User: This site on a helix-hairpin-helix domain-containing protein from Amycolatopsis mixes histidines, a short loop, and a helix bearing both charges around a methionine. How should a binder meet so polar a surface?

The target is: MTELKALHAHGLTHHQTGPLRDAGHDTVERVAYLVDAHRAAPAVQSALSRVTGLGPRRVEMVCDAVDSWRAGAGS

The starting minibinder is: SGFVSPRLVKNFIDLLKDPDAPEEERIDFVAHFSDGQIASLKEKLVKLLSKKDKKLAFKIIKLAEEKAAAKNN

A model of the two together, with the target as the first chain:
């Protein structure tokens, strides 16, 4: 279980992690699940895209941060 | 490390080009980068941006470095 602020090393700030935490998604593993679900469904229907304060640009940033985090975790 | 990925560079450029993005978000994006990451980012931005857009990007980077220096605790 990884604190959400670990994603700050991967291009996020409180402008993304704040809204995620406010929506109840407070671990990187939880957010990674949301990213996977977002990619499996039309973008506007996913739980990630419906987080208040996350427009399309911020959603893309979250997805990219999770990808970056996963790539670093494999080393 | 002293590297920024192409995806991270793209996200910064998109942030700079979003007229609704608050300046603080642009600054905070870069404020946690290491000196090596800043150097890598600058090198890539020189190749990718117009002269006008480079001025904006480098202004934001300067402000981010100032913010990081003030927050050294």
């Amino acid at each position: 279980m990884t604190e959400l602020k670990a994603l700050h090393a991967h291009g996020l700030t409180h402008h993304q992690t704040g809204p995620l935490r406010d929506a109840g998604h407070d671990t990187v593993e939880r957010v990674a699940y949301l990213v996977d679900a977002h990619r499996a469904a039309p973008a506007v229907q996913s739980a990630l895209s419906r987080v208040t304060g996350l427009g399309p640009r911020r959603v893309e940033m979250v997805c990219d941060a999770v990808d970056s985090w996963r790539a670093g975790a494999g080393s | 490390s002293g590297f920024v990925s192409p995806r991270l560079v793209k996200n910064f450029i998109d942030l700079l080009k979003d007229p609704d993005a608050p300046e603080e978000e642009r600054i905070d994006f870069v404020a946690h980068f290491s000196d090596g990451q800043i150097a890598s980012l600058k090198e890539k931005l020189v190749k990718l941006l117009s002269k006008k857009d480079k001025k904006l990007a480098f202004k934001i980077i300067k402000l981010a470095e100032e913010k990081a220096a003030a927050k050294n605790n």

Model: It has to repay the cost of stripping water from those groups. In the starting model, binder Asp18 and Glu25 pair with target arginines, binder Arg7 and Lys10 pair with target acids, and binder Phe29 rests against target Gly11 and Met61. All structures and changes in binding here are computed, not measured.

User: Leu8, in the binder's first helix, grazes target His10 and Gly11. Does L8A gain or lose affinity?

Model: Neither; predicted affinity is about the same. Ala8 sits against target Ala9, but the binder docks differently, which blurs the comparison. The starting sequence remains the working design.

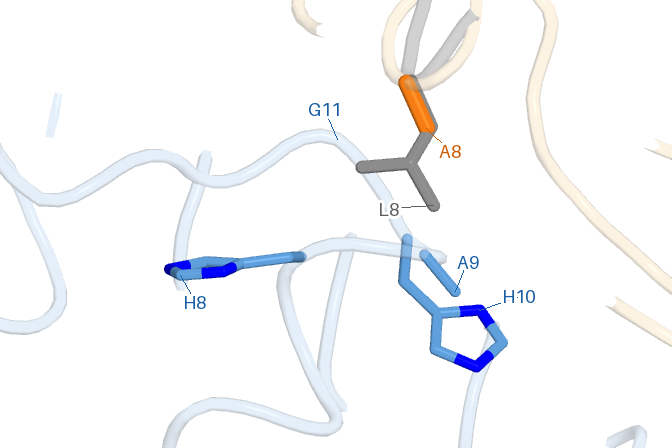
L8A beside target His8 to Gly11, with the old binder laid onto the new pose, the old side chain gray, the new one orange and target residues blue. Each close-up shows one of several predicted models, with close polar atoms joined by dashes; the text counts only contacts that most of the models share.

User: His32, in the binder's second helix, has no lasting target contact. Is complex formation favoured or disfavoured by H32N?

Model: Strongly favoured, in the prediction. Asn32 lies against target His8 and hydrogen-bonds to the backbone of target Leu12, while binder Glu24 gains contact with target His15. The compact amide probably fits the loop's edge better than the ring. The swap is kept.

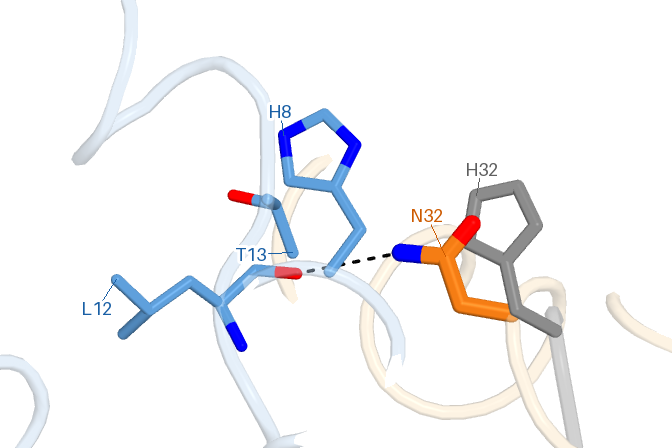
H32N with target His8, Leu12 and Thr13.

User: A turn away, binder Asp28 leans on target Thr13. Does D28E damage the interface?

Model: No, binding is predicted to benefit. Glu28 keeps that contact and hydrogen-bonds to both the backbone and side chain of target His14, although binder Glu24 loses its new contact. The extra methylene plausibly brings the carboxylate within reach. The working design is now H32N/D28E.

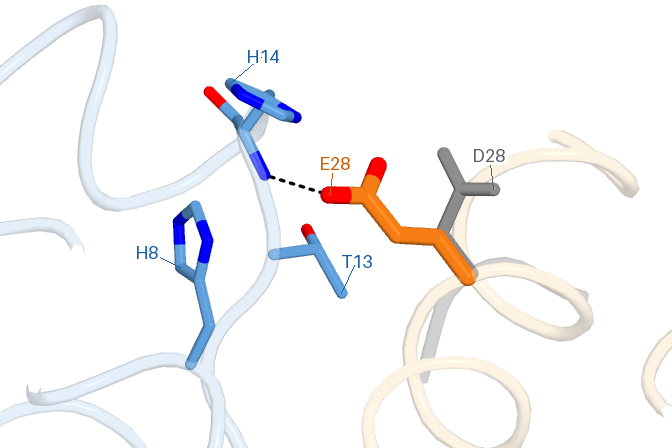
D28E with target His8, Thr13 and His14.

User: Pro22, in a binder loop, brushes target His15 and Arg58. Classify P22S as affinity-enhancing, affinity-reducing or neutral.

Model: Sharply affinity-reducing, as modelled, with no reliable placement of the binder. Such faint contacts don't explain that; proline may brace the loop leading into the second helix. Pro22 stays.

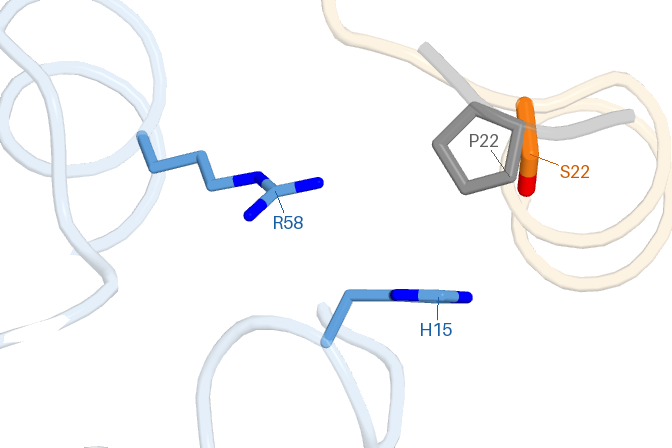
P22S with target His15 and Arg58.

User: Leu15, in the binder's first helix, only just reaches target Arg57. Does L15V lose affinity?

Model: Yes, predicted affinity falls, even though Val15 nestles against target Arg57 and Met61. The contacts don't account for the loss, but beta-branched valine generally suits a helix less well. Leucine is retained.

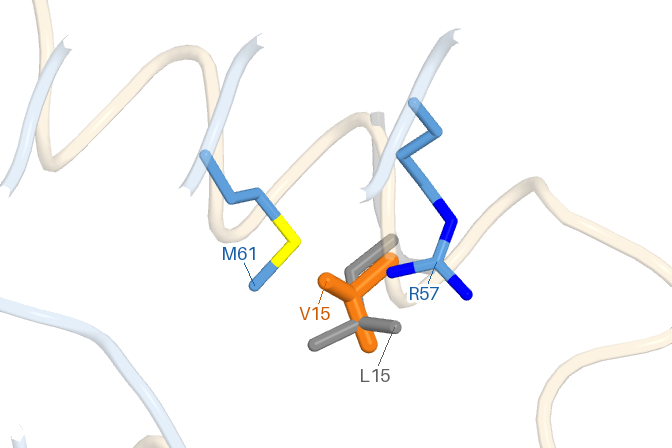
L15V with target Arg57 and Met61.

User: Binder loop residue Asp18 lies against target Arg57 in a salt bridge. Does D18Q improve affinity?

Model: No, computed affinity drops steeply. Gln18 still touches the arginine, but the salt bridge is gone, as is binder Asn11's contact with target Met61. The charge appears to matter, and Asp18 stays.

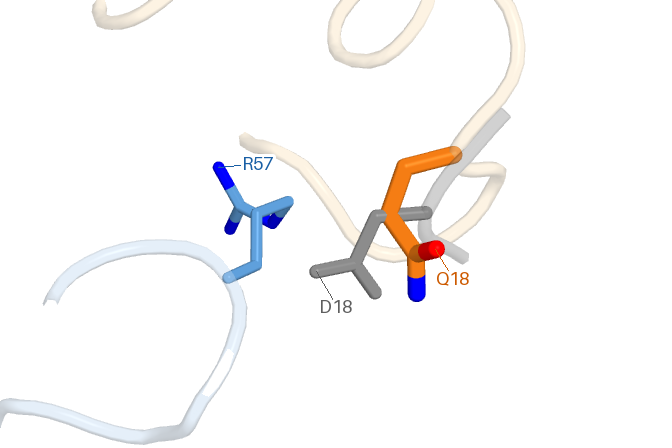
D18Q with target Arg57.

User: Glu25, in the binder's second helix, touches target His15, hydrogen-bonds to Gln16 and forms salt bridges with Arg57 and Arg58. Does E25A gain or lose affinity?

Model: It is predicted to lose a great deal, and no trustworthy complex emerges. A methyl group can replace none of those polar bonds, so the swap probably removes an anchor. It is dropped.

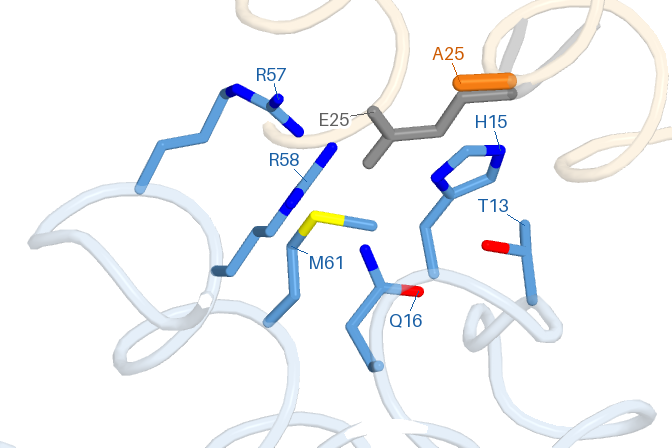
E25A laid onto the earlier design's pose, near target His15, Gln16, Arg57 and Arg58.

User: Arg7, in the binder's first helix, pairs with target Asp64 and Asp67 but sits near target Arg39. Does R7H favour or disfavour the complex?

Model: Neither, by prediction. His7 still touches target Asp64, binder Lys10 picks up a salt bridge to that aspartate, and binder Leu15 settles against target Arg57. These gains and reduced repulsion may offset the lost pairing. The working design keeps Arg7.

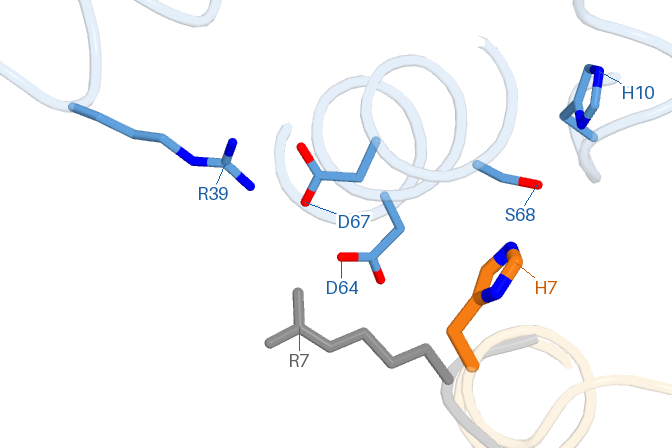
R7H with target Arg39, Asp64 and Asp67.

User: On the same helix, binder Asp14 is close to the like charge of target Glu60. Does D14V harm the interface?

Model: No, binding is expected to hold about level. Val14 removes the like charge and meets target Arg57, but binder Asn11 parts from target Met61. The effects may cancel, and this step is not carried forward.

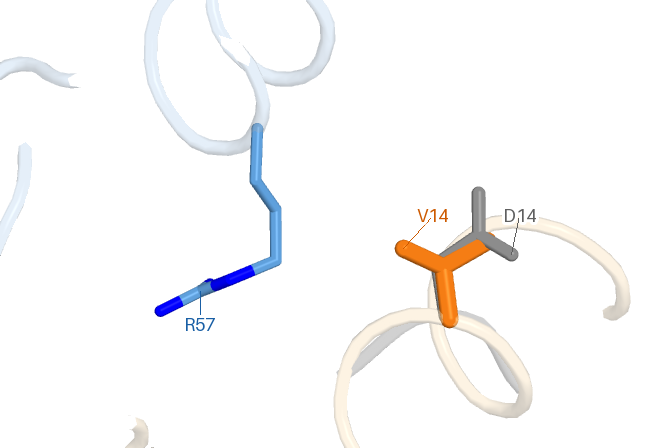
D14V with target Arg57.

User: Binder Phe33, in the loop after the second helix, skims target Ala9 and Gly11. Is F33R affinity-enhancing, affinity-reducing or neutral?

Model: Affinity-enhancing, in the model. Arg33 hydrogen-bonds to the backbone of target His8 and Ala9. Carbonyls near a helix's end often lack partners, and arginine probably supplies donors that phenylalanine cannot. The working design becomes H32N/D28E/F33R.

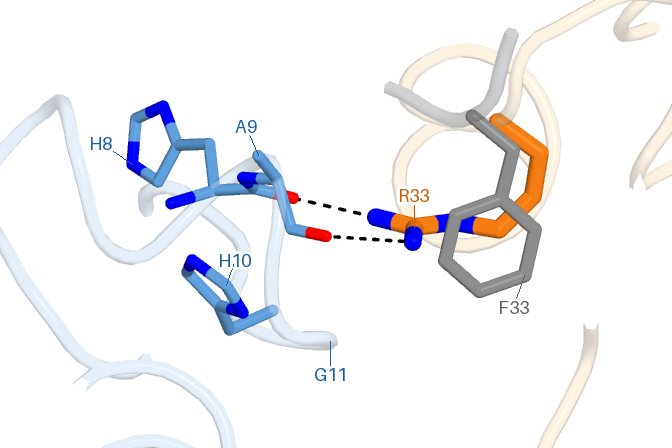
F33R with target His8, Ala9, His10 and Gly11.

User: Binder Glu28 touches target Thr13 and hydrogen-bonds to His14. Does E28L lose affinity?

Model: Yes, the predicted loss is large, and the docking becomes uncertain. Leucine has similar bulk but no hydrogen-bonding tip, suggesting that filling the space is insufficient. Glu28 stays.

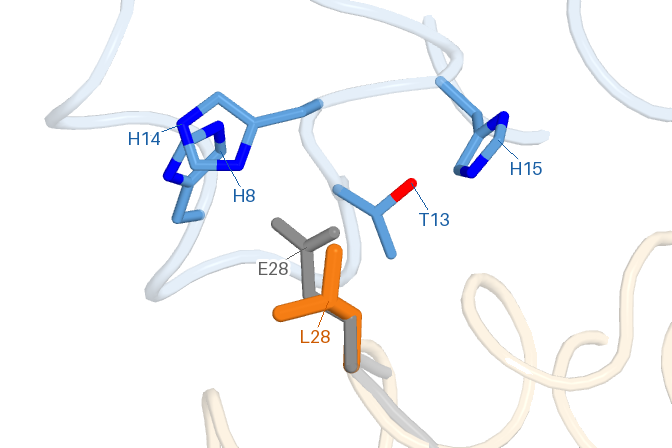
E28L laid onto the earlier design's pose, near target His8, Thr13, His14 and His15.

User: Ala21, in the loop before the binder's second helix, makes glancing contact with target Arg57. Does A21E improve affinity?

Model: No, modelled affinity falls heavily, without a dependable arrangement of the complex. The contacts don't explain this, since an acid near arginine looks attractive. A larger, charged side chain might disturb an already acidic loop. Ala21 is retained.

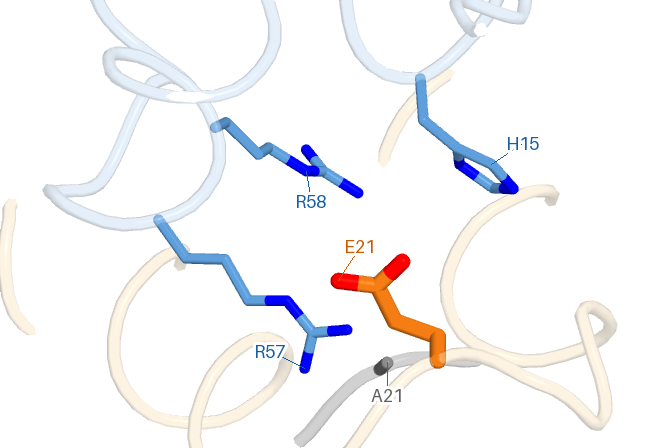
A21E with target His15, Arg57 and Arg58.

User: Back at binder Glu28, the partner of target Thr13 and His14, does E28Y gain or lose affinity?

Model: It loses much of its predicted affinity, and the binder's placement is unclear. Tyrosine can hydrogen-bond, but it is bulky and neutral. Taken with aspartate and leucine, it suggests that this position prefers a carboxylate at glutamate's reach. The swap is discarded.

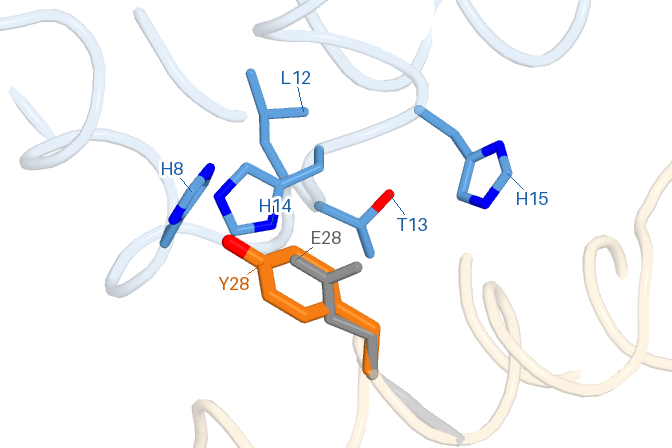
E28Y laid onto the earlier design's pose, near target Thr13, His14 and His15.

User: Binder Asn32 rests against target His8 and hydrogen-bonds to the backbone of target Leu12. Is complex formation favoured or disfavoured by N32S?

Model: Strongly disfavoured, as computed, with no convincing docked structure. Serine is probably too short to make the same contacts. Since histidine also failed to hold them, the amide's geometry seems to matter beyond polarity alone. Asn32 stays.

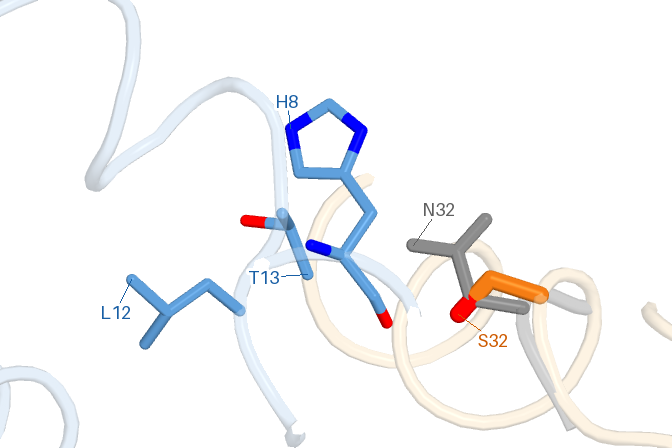
N32S laid onto the earlier design's pose, near target His8, Leu12 and Thr13.

User: Phe29, in the binder's second helix, lies against target Gly11 and Met61. Does F29N damage the interface?

Model: Yes, binding is predicted to suffer. Asn29 touches target Gly11 and hydrogen-bonds to its backbone, but leaves Met61. Binder Leu8 gains contact with target His10 and Asp64, while binder Asn32 and Arg33 lose their bonds to the target backbone. The ring probably both covers the methionine and positions those neighbours, and it is kept.

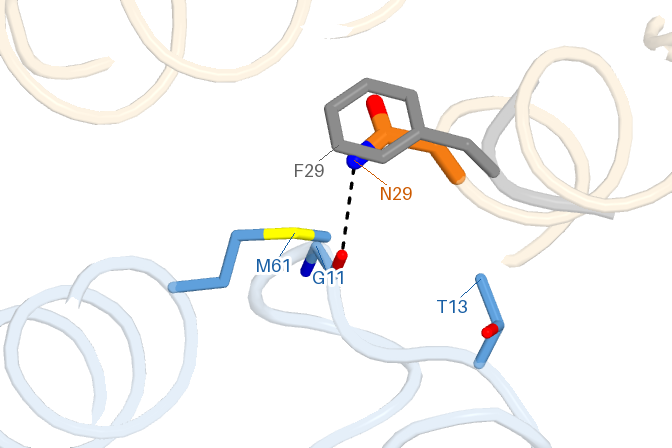
F29N with target Gly11, Thr13 and Met61.

User: Glu24, on that same binder helix, hydrogen-bonds to target His15. Classify E24N as affinity-enhancing, affinity-reducing or neutral.

Model: Roughly neutral, by prediction. Asn24 also hydrogen-bonds to the histidine, suggesting that this contact needs no charge. The working design keeps Glu24.

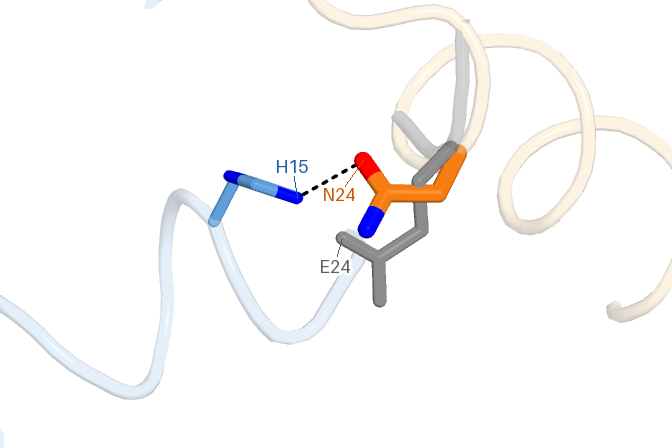
E24N with target His15.

User: Which design comes out best overall, and what does this target want from a binder?

Model: H32N/D28E/F33R is predicted to bind far better than the start, with a confidently modelled interface.

Its sequence is: SGFVSPRLVKNFIDLLKDPDAPEEERIEFVANRSDGQIASLKEKLVKLLSKKDKKLAFKIIKLAEEKAAAKNN

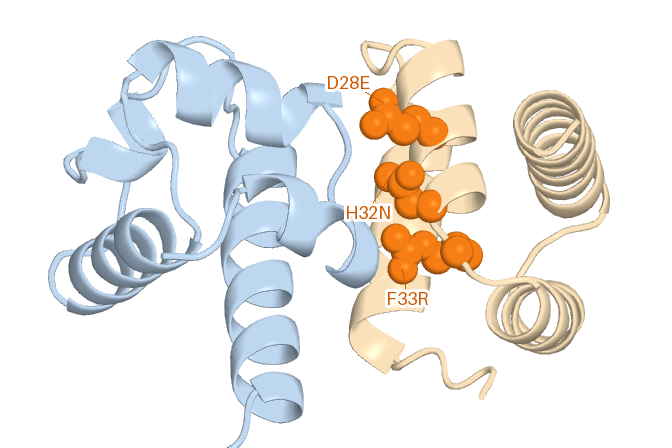
The final complex, with the target pale blue, the binder pale orange and the side chains changed by H32N/D28E/F33R as orange spheres.

The predictions favour polar side chains with the right reach for the target's exposed backbone: binder Asn32 for target Leu12, binder Glu28 for target His14, and binder Arg33 for target His8 and Ala9. They also favour acids at binder positions 18 and 25, facing the target's arginines, and phenylalanine at 29 against target Gly11 and Met61.

Binder positions 7, 8, 14 and 24 each tolerate the one swap tried. Binder Leu15, Ala21 and Pro22 fare better than their replacements despite sparse contacts, perhaps by maintaining the binder's shape. The models argue against neutralising the anchoring acids, shortening Asn32, trading Phe29 for a small polar residue, or adding an acid merely because a target arginine is nearby.